Side-chain swaps in a nanobody against a phage anti-sigma factor

The target was the 10 kDa anti-sigma factor from Gelderlandvirus. The site on it was mostly helical, with nonpolar side chains lying among charged and polar ones.

Target sequence: MTKFEVAREVVTIASLLIKFGRDDIVDKRDNFIAFINETMSGDKNWKRLNQSNFRKIISDLTVEEKGMLVEEFNEGFEDVYRHLTMHTNK

Starting nanobody (VHH), 118 residues: QVQLVESGGGLVQPGGSLRLSCAASGFTFSSAWMTWVRQAPGKGPEWIAVITNVGYILRTDSTKGRFTISRDNAKNTLYLQMTSLKPEDTALYYCAKIILGPGGRLYRGPGTQVTVSS

Here is the predicted structure of the unmutated complex.
């Protein structure tokens, strides 16, 4: 999977959690990473996430890649991205 | 090819119960995230509940405590147990496979009608 494809999965899982009122899982990075790794454990192409590669996947998103995510998730992407970037210090 | 076939809908009085079933084929059911989505006339789709491949459950507040999603991986079947039904639950109910990726896309079946009326 490319870095962008991984970012899409991360955003998708976060948006579902937020939609169902489980932003508490998203807001604590260790918990969110554990949740993602557990739910993706059946996918052979999934490389397990950790704090380091999670941060890099989010920080390496280009302006073009963010634009593609905005098109797919609309207003939802901005909220999800805020959750994902605001938790680097928690 | 992915196939999803819902059943168990019908006409029921307020306060009644129904159990919806969804027979799945054409994909590895045990690896999939599954959902029930409903659509009432003139309204947008409403996601009711999600069950992940590992059995973690997400539910909407509006049906919390009344609707229970479950899966039987040995039978490739998804269930929705509905209790204490209200007229506002009247909708076409779809079983869907979640395609993880852009937009949380769905592969859904044709749906089963649930009508709650006295």
């Amino acid at each position: 999977m490319t870095k962008f494809e991984v970012a899409r999965e991360v955003v998708t899982i976060a948006s579902l959690l937020i939609k169902f009122g489980r932003d508490d899982i998203v807001d604590k990075r260790d918990n969110f990473i554990a949740f993602i790794n557990e739910t993706m454990s059946g996918d052979k192409n999934w490389k397990r996430l950790n704090q380091s590669n999670f941060r890099k996947i989010i920080s390496d998103l280009t302006v073009e890649e963010k634009g593609m995510l905005v098109e797919e998730f609309n207003e939802g992407f901005e909220d999800v991205y805020r959750h994902l970037t605001m938790h680097t210090n928690k | 090819q992915v196939q999803l076939v819902e059943s168990g809908g019908g006409l029921v009085q307020p306060g009644g119960s129904l159990r919806l079933s969804c027979a799945a084929s054409g994909f590895t059911f045990s690896s999939a995230w599954m959902t029930w989505v409903r659509q009432a006339p003139g309204k947008g789709p409403e996601w009711i509940a999600v069950i992940t491949n590992v059995g973690y459950i997400l539910r909407t507040d509006s049906t919390k405590g009344r609707f229970t999603i479950s899966r039987d991986n040995a039978k490739n079947t998804l269930y929705l147990q509905m209790t204490s039904l209200k007229p506002e639950d009247t909708a076409l109910y779809y079983c869907a496979k979640i395609i993880l990726g852009p937009g949380g896309r769905l592969y859904r079946g044709p749906g089963t009608q649930v009508t709650v009326s006295s």

Structures and outcomes alike were computed, not measured, with each effect drawn from a comparison of predicted interfaces. Numbering ran sequentially along each chain, without an antibody scheme, and every swap was in the binder.

In the starting design, the first running best, binder Trp33 in CDR1 lay against target Ile13, Leu16, Phe35 and Thr39, and framework Trp47 against target Leu16, Lys19 and Phe20. CDR2 contributed further packing and hydrogen bonds to target Arg22 and Thr39, while CDR3 reached target Glu9 and Glu72.

Variant 1. The CDR2 swaps p.Val54Lys and p.Tyr56Glu came out behind in the prediction. Binder Val54 had grazed target Glu38 and Thr39, while Tyr56 had hydrogen-bonded to target Arg22 and rested on Phe35. The variant could not be placed reliably on the target, so no new contacts were available to explain the result. The starting design was retained.

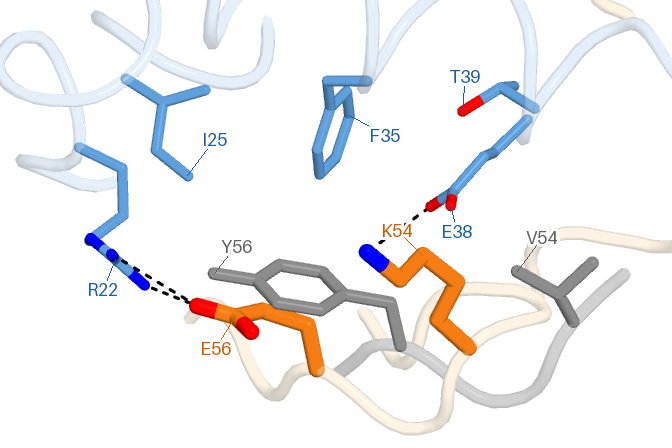
The swaps p.Tyr56Glu and p.Val54Lys near target Arg22, Phe35 and Glu38, with old side chains gray, new ones orange and target residues blue. Dashes in these pictures mark polar contacts in a single prediction; the discussion ignores those that don't recur across predictions.

Variant 2. With p.Gly101Asn and p.Pro102Lys in CDR3, the nanobody was predicted to bind far more tightly. The backbone hydrogen bond from binder position 101 moved from target Glu9 to Arg8, and the asparagine packed against Glu9. Binder Lys102 only skimmed target Arg8 and Glu72, whereas proline had rested on Glu72. Elsewhere, binder Asn53 gained packing on target Thr39. Replacing a glycine and a proline may have let the loop settle differently, although neither swap was tested alone. Both were carried forward.

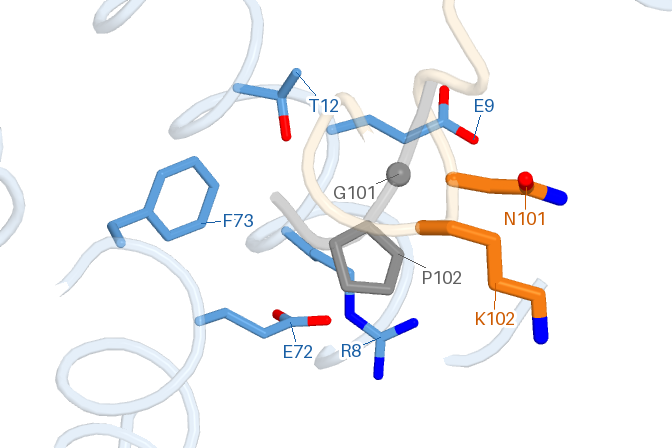
The swaps p.Gly101Asn and p.Pro102Lys with target Arg8, Glu9 and Glu72.

Variant 3. The pair p.Val54Thr and p.Lys102Arg was predicted to be harmless but no help. In CDR2, threonine met target Glu38 just as the similarly shaped valine had. In CDR3, arginine kept lysine's positive charge and its marginal contact with target Arg8 and Glu72. The running best stayed as it was.

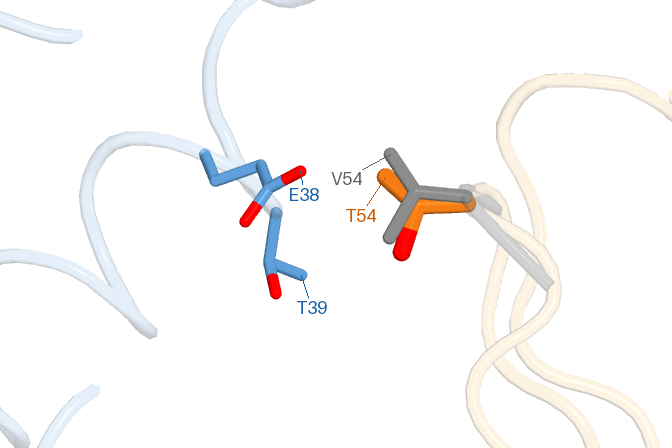
The swap p.Val54Thr beside target Glu38 and Thr39.

Variant 4. Combining p.Ser31Arg in CDR1 with p.Gly104Tyr in CDR3 weakened predicted binding. Binder Arg31 brushed target Gly42, where serine had made no lasting contact. Binder Tyr104 lay against target Ser15 and Leu16, replacing glycine's faint touch on Thr12, and binder Leu100 gained packing on target Thr12. These added contacts did not explain the setback, and neither swap was kept.

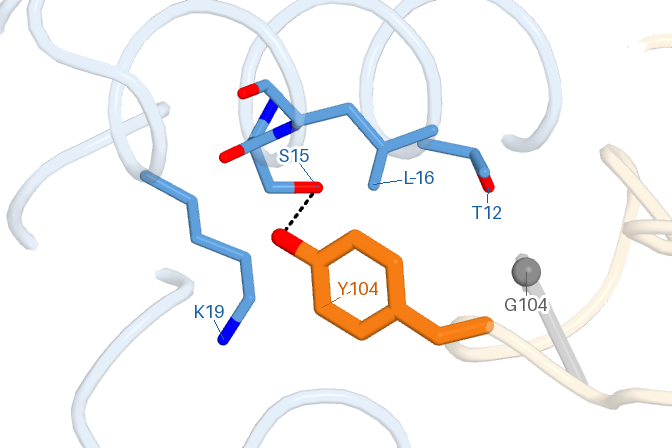
The swap p.Gly104Tyr with target Thr12, Ser15, Leu16 and Lys19.

Variant 5. The CDR2 swaps p.Val50Met and p.Tyr56Ile came out far behind in the prediction and were dropped. Methionine reached target Leu16 as well as Phe20, which valine had already covered. Isoleucine preserved packing on target Phe35 but could not replace tyrosine's hydrogen bond to Arg22. Depriving that arginine of a polar partner may have been costly, though the flexible methionine could also have contributed.

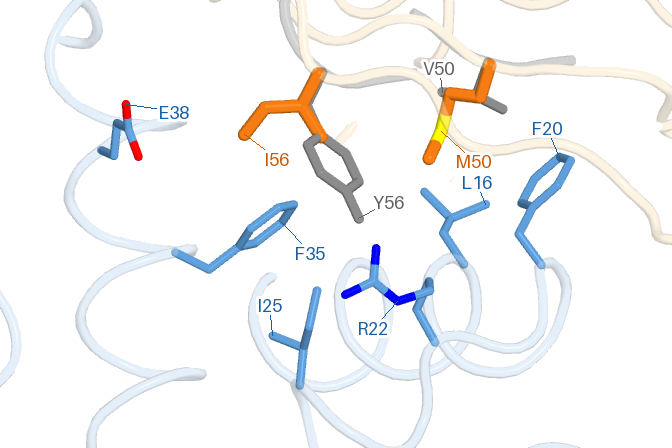
The swaps p.Tyr56Ile and p.Val50Met with target Leu16, Phe20, Arg22 and Phe35.

Variant 6. On its own, p.Val54Phe was predicted to be helpful. Valine had packed only against target Glu38, but the ring spanned Phe35, Glu38 and Thr39. Binder Trp33 gained a hydrogen bond to target Thr39, binder Asn53 gained one to the Glu38 backbone, and binder Thr52 settled against Phe35, although binder Ile98 loosened from target Leu16. The broad aromatic face probably seated this part of the interface more snugly. This variant became the running best.

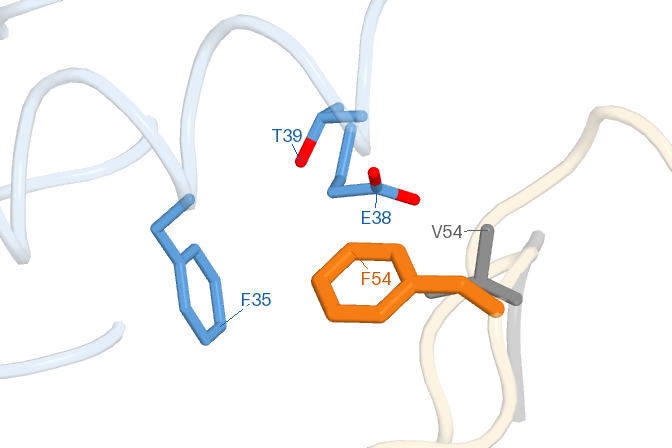
The swap p.Val54Phe with target Phe35, Glu38 and Thr39.

Variant 7. Predicted binding was essentially unchanged by p.Val50Leu and p.Arg59Asn in CDR2. Leucine packed on target Phe20 as valine had, and binder position 59 remained at the fringe of that ring with either side chain. One aliphatic residue apparently stood in for another, and neither swap was adopted.

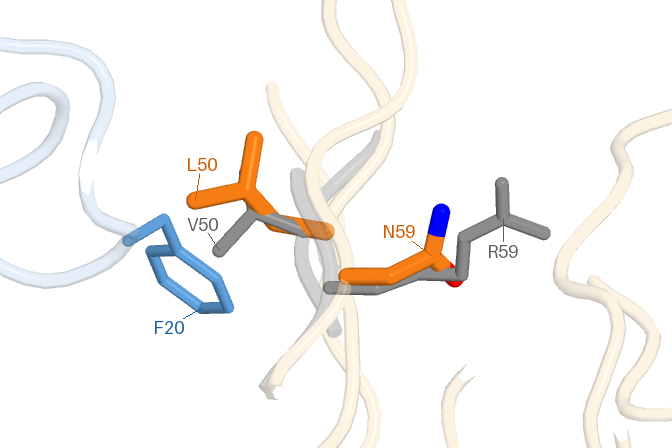
The swaps p.Val50Leu and p.Arg59Asn around target Phe20.

Variant 8. A design bearing p.Phe54Thr in CDR2 and p.Ile98Ala in CDR3 was predicted to bind much more weakly. Threonine held only target Glu38 of the ring's partners, and alanine, like isoleucine, made only glancing contact. Binder Thr52 left target Phe35, and binder Asn101 and Gly103 lost backbone hydrogen bonds to target Arg8 and Glu72, respectively, though binder Ile99 gained packing on target Thr12. Loss of the ring was a plausible cause, but alanine's share was unknown. Both swaps were discarded.

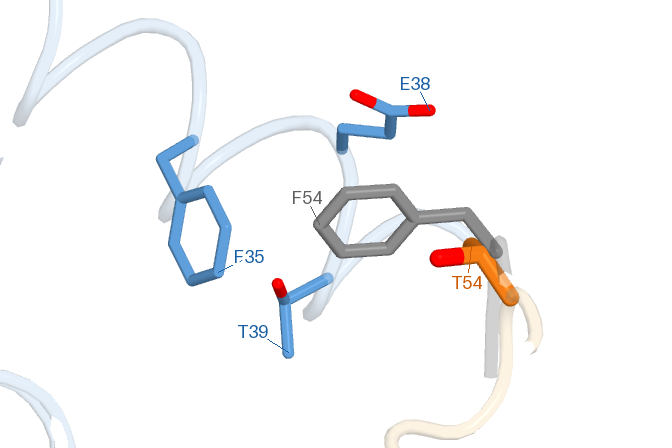
The swap p.Phe54Thr with target Phe35, Glu38 and Thr39.

Variant 9. Together, p.Phe54Arg and p.Arg59Ile were predicted to be very harmful. Binder Arg54 merely brushed target Glu38, Thr39 and Ser41, while Ile59 stayed as peripheral to target Phe20 as its predecessor. Binder Trp33 and Thr52 both lost their packing on target Phe35, and the tryptophan's hydrogen bond to target Thr39 disappeared. A flexible, charged chain seemed a poor substitute for the ring, and the running best stood.

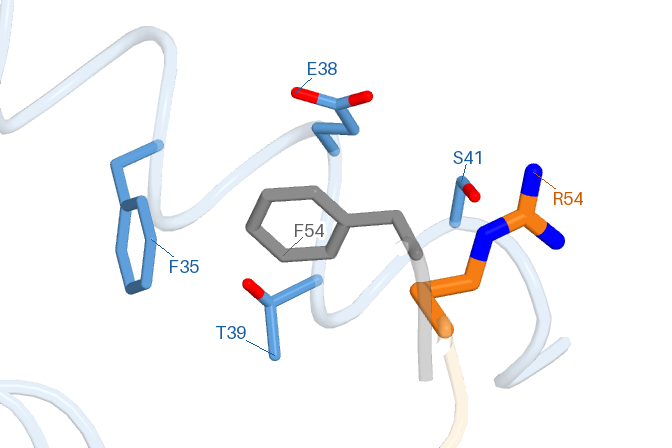
The swap p.Phe54Arg with target Phe35, Glu38, Thr39 and Ser41.

Variant 10. The swaps p.Trp33Phe in CDR1 and p.Thr52Tyr in CDR2 fell far behind in the prediction. Smaller than tryptophan and lacking its NH group, binder Phe33 still packed on target Thr39 but lost that hydrogen bond and the contacts with Ile13, Leu16 and Phe35. Binder Tyr52 added target Thr39 to its Phe35 contact, while binder Asn53 and Tyr56 each gave up part of their hold. Either the missing indole or crowding by the new tyrosine could have been responsible. Neither swap was retained.

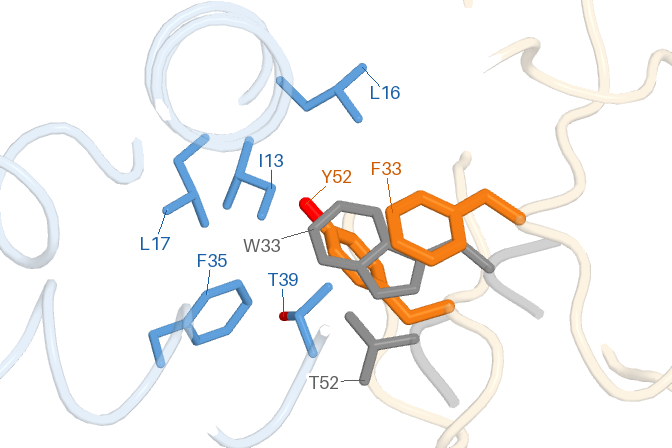
The swaps p.Trp33Phe and p.Thr52Tyr with target Ile13, Leu16, Phe35 and Thr39.

Variant 11. The CDR3 swap p.Gly103Trp came out about level in the prediction. Glycine had offered a backbone hydrogen bond to target Glu72. Tryptophan also bonded to that residue and spread across target Phe4, Arg8, Leu69, Glu72 and Phe73, while binder Arg105 formed a salt bridge with Glu72. The contacts did not reveal why so much extra interface brought no clear benefit, and glycine stayed.

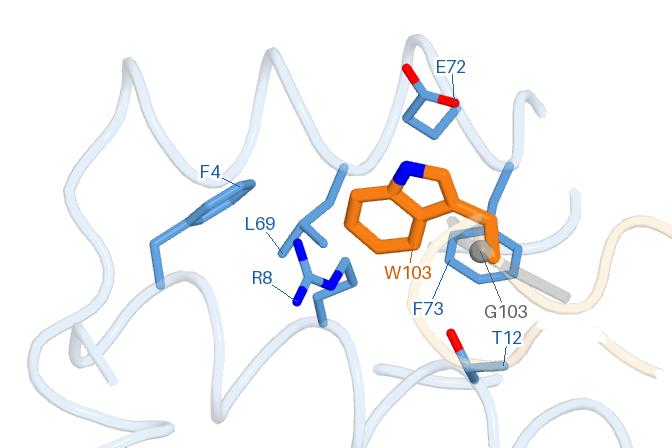
The swap p.Gly103Trp among target Phe4, Arg8, Leu69, Glu72 and Phe73.

Variant 12. With p.Leu100Lys alone in CDR3, predicted binding was far weaker. Leucine had lightly touched target Glu9, Thr12, Ile13, Leu16 and Thr39. Lysine grazed only Glu9 and Thr39, and binder Trp33 lost its hydrogen bond to Thr39. These partly nonpolar surroundings probably accommodated a charge poorly, however slight the original contacts had looked. Leucine was kept.

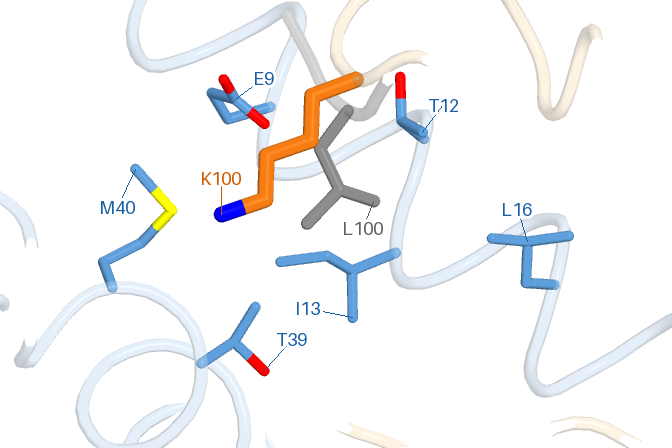
The swap p.Leu100Lys with target Glu9, Thr12, Ile13, Leu16 and Thr39.

Variant 13. The single swap p.Phe54Lys was predicted to be strongly harmful. Lysine packed on target Glu38 and hydrogen-bonded to Ser41, but gave up Phe35 and Thr39. The contacts that binder Trp33, Thr52 and Asn53 had gained with phenylalanine also vanished. A new polar bond apparently could not repay the loss of the ring and the network around it, so the swap was rejected.

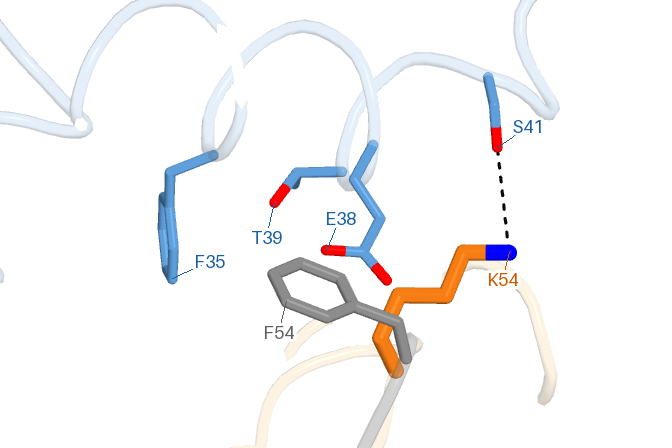
The swap p.Phe54Lys with target Phe35, Glu38, Thr39 and Ser41.

Variant 14. The CDR2 pair p.Val50Ile and p.Tyr56Glu came out ahead in the prediction. Isoleucine, one carbon larger than valine, reached target Leu16 while keeping Phe20. Glutamate replaced tyrosine's hydrogen bond to target Arg22 with a salt bridge and still lay against Phe35, though no longer Ile25. Binder Gly103 lost its backbone bond to target Glu72. Fuller packing and charge pairing may both have helped, and the swaps entered the running best together.

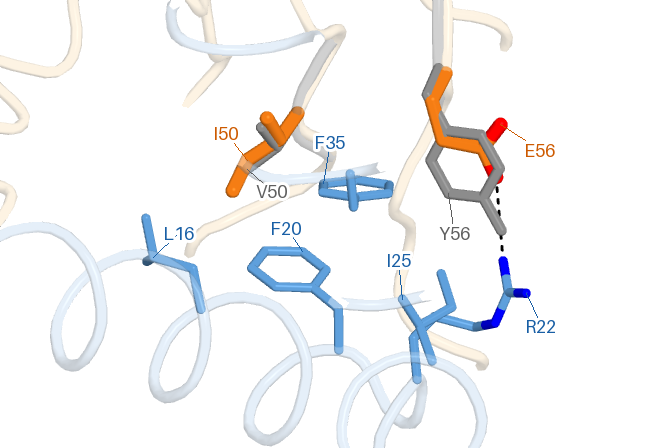
The swaps p.Tyr56Glu and p.Val50Ile with target Leu16, Phe20, Arg22 and Phe35.

Variant 15. Introducing p.Asn53Gln in CDR2 and p.Gly103Asp in CDR3 greatly weakened predicted binding. Binder Asn53 had hydrogen-bonded to the backbone of target Glu38 and Thr39, and binder Gly103 had skirted target Thr12, Glu72 and Phe73. No dependable arrangement of the new complex emerged, so an overlong amide or repulsion from Glu72 remained conjecture. Both swaps were set aside.

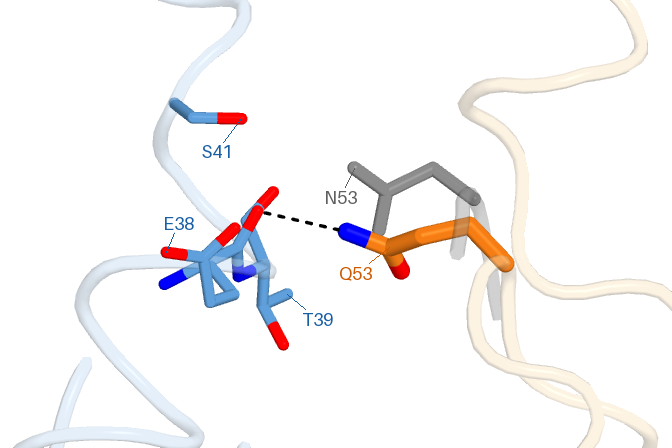
The swap p.Asn53Gln with target Glu38, Thr39 and Ser41.

Variant 16. The nanobody with p.Ile50Val in CDR2 and p.Ile99Thr in CDR3 was predicted to bind more weakly. Valine kept target Phe20 but fell short of Leu16, and neither residue at binder position 99 contacted the target consistently. This suggested that isoleucine's extra reach at position 50 was useful, without excluding an indirect effect on CDR3. The running best was unchanged.

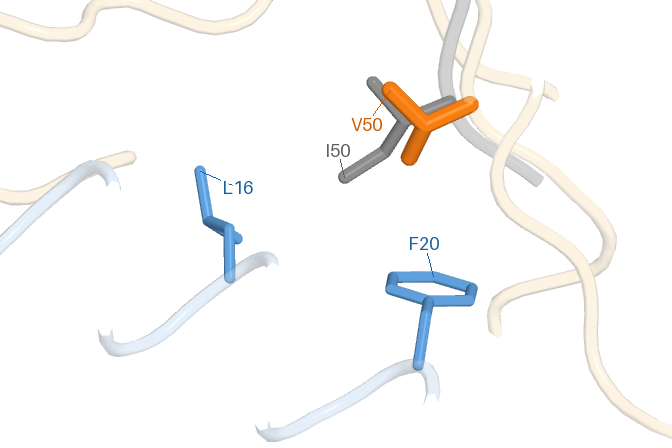
The swap p.Ile50Val beside target Leu16 and Phe20.

Variant 17. The prediction put p.Asn53Ser with p.Asn101His far behind. In CDR2, the shorter serine lost asparagine's bonds to the target backbone and scarcely reached Thr39. In CDR3, histidine made its backbone hydrogen bond to target Glu9 instead of Arg8. Binder Trp33 lost target Ile13 and its bond to Thr39, and binder Glu56 slipped off target Phe35. Disruption of the CDR2 hydrogen bonds was a likely contributor, but the swaps were not separated. Neither went forward.

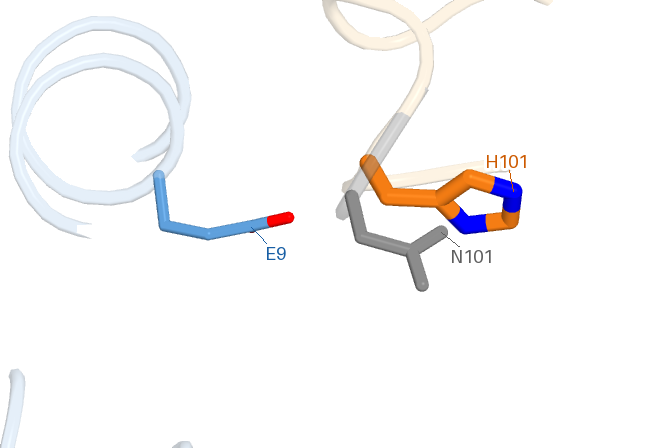
The swap p.Asn101His beside target Glu9.

Variant 18. In CDR2, p.Ile50Trp and p.Phe54Arg were jointly predicted to be very harmful and were not kept. Tryptophan met the same target residues as isoleucine, Leu16 and Phe20, whereas arginine packed only on Glu38. Binder Trp33 lost its bond to target Thr39, and binder Asn53 its packing there. CDR3 traded backbone bonding to target Arg8 for Glu9, and binder Leu100 reached target Met40. Added bulk, the missing phenylalanine or both may have unsettled the fit.

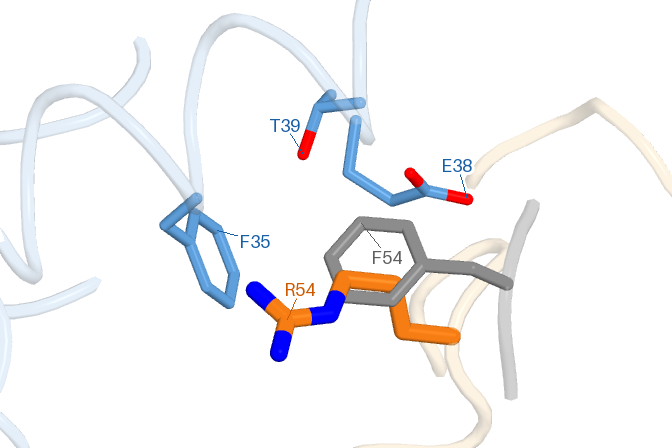
The swap p.Phe54Arg near target Phe35, Glu38 and Thr39.

Variant 19. By itself, p.Phe54Arg came out far behind in the prediction. Arginine retained target Glu38 but not Phe35 or Thr39. Binder Trp33 and Asn53 again lost their respective bond and packing with target Thr39, and binder Ile50 left target Leu16, while binder Asn101 gained a backbone bond to target Glu9. This swap thus sufficed for a large predicted loss, suggesting that aromatic packing mattered more here than a charge opposite to Glu38. Phenylalanine stayed.

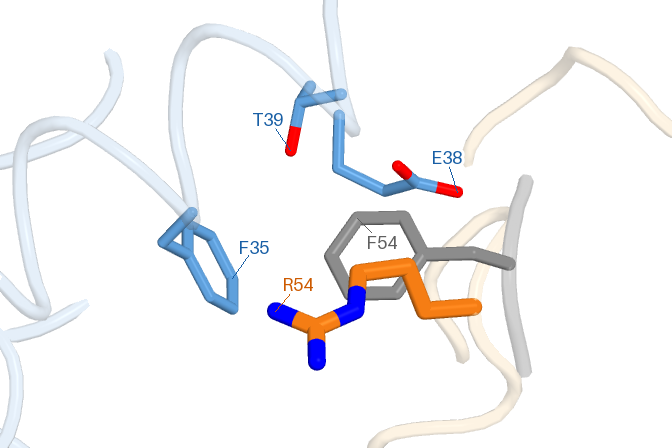
The swap p.Phe54Arg with target Phe35, Glu38 and Thr39.

The overall best was variant 14, which carried p.Val50Ile, p.Val54Phe, p.Tyr56Glu, p.Gly101Asn and p.Pro102Lys. It was predicted to bind far more tightly than the starting design, and its interface was modelled with confidence.

Final sequence: QVQLVESGGGLVQPGGSLRLSCAASGFTFSSAWMTWVRQAPGKGPEWIAIITNFGEILRTDSTKGRFTISRDNAKNTLYLQMTSLKPEDTALYYCAKIILNKGGRLYRGPGTQVTVSS

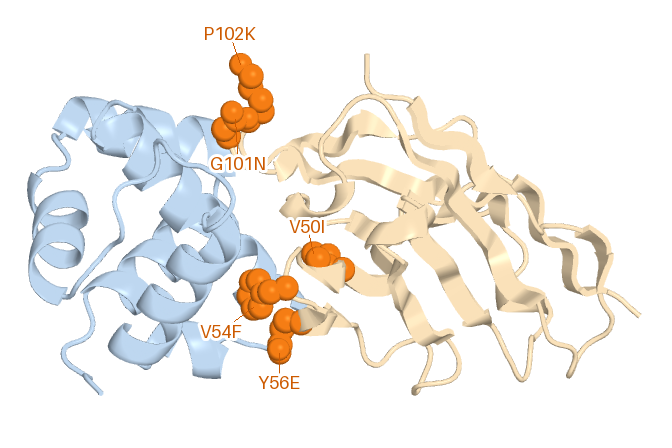
The whole final complex, with the target pale blue, the binder pale orange and side chains that differ from the start as orange spheres.

The predictions favored a binder that covered the target's nonpolar patch of Ile13, Leu16, Leu17, Phe20 and Phe35. Binder Trp33, Trp47 and Leu58 did so alongside a branched aliphatic residue at position 50, with support from Thr52 and Thr60. The clearest preference was for phenylalanine at binder position 54, lying across target Phe35, Glu38 and Thr39. The favored polar partners, each judged only from paired swaps, were binder Asn53 for the target backbone at Glu38 and Thr39, binder Glu56 for target Arg22, and binder Asn101, accompanied by Lys102, for target Arg8 and Glu9.

The predictions disfavored lysine or arginine at binder position 54 and lysine in place of Leu100. They also went against combinations that shrank binder Trp33, replaced Asn53 or left position 56 unable to bond to target Arg22. Extra aromatic contact from binder positions 103 and 104 brought no predicted gain in the variants tried, so the favored designs were those that preserved the close fit of CDR1 and CDR2 around target Phe35 and Thr39.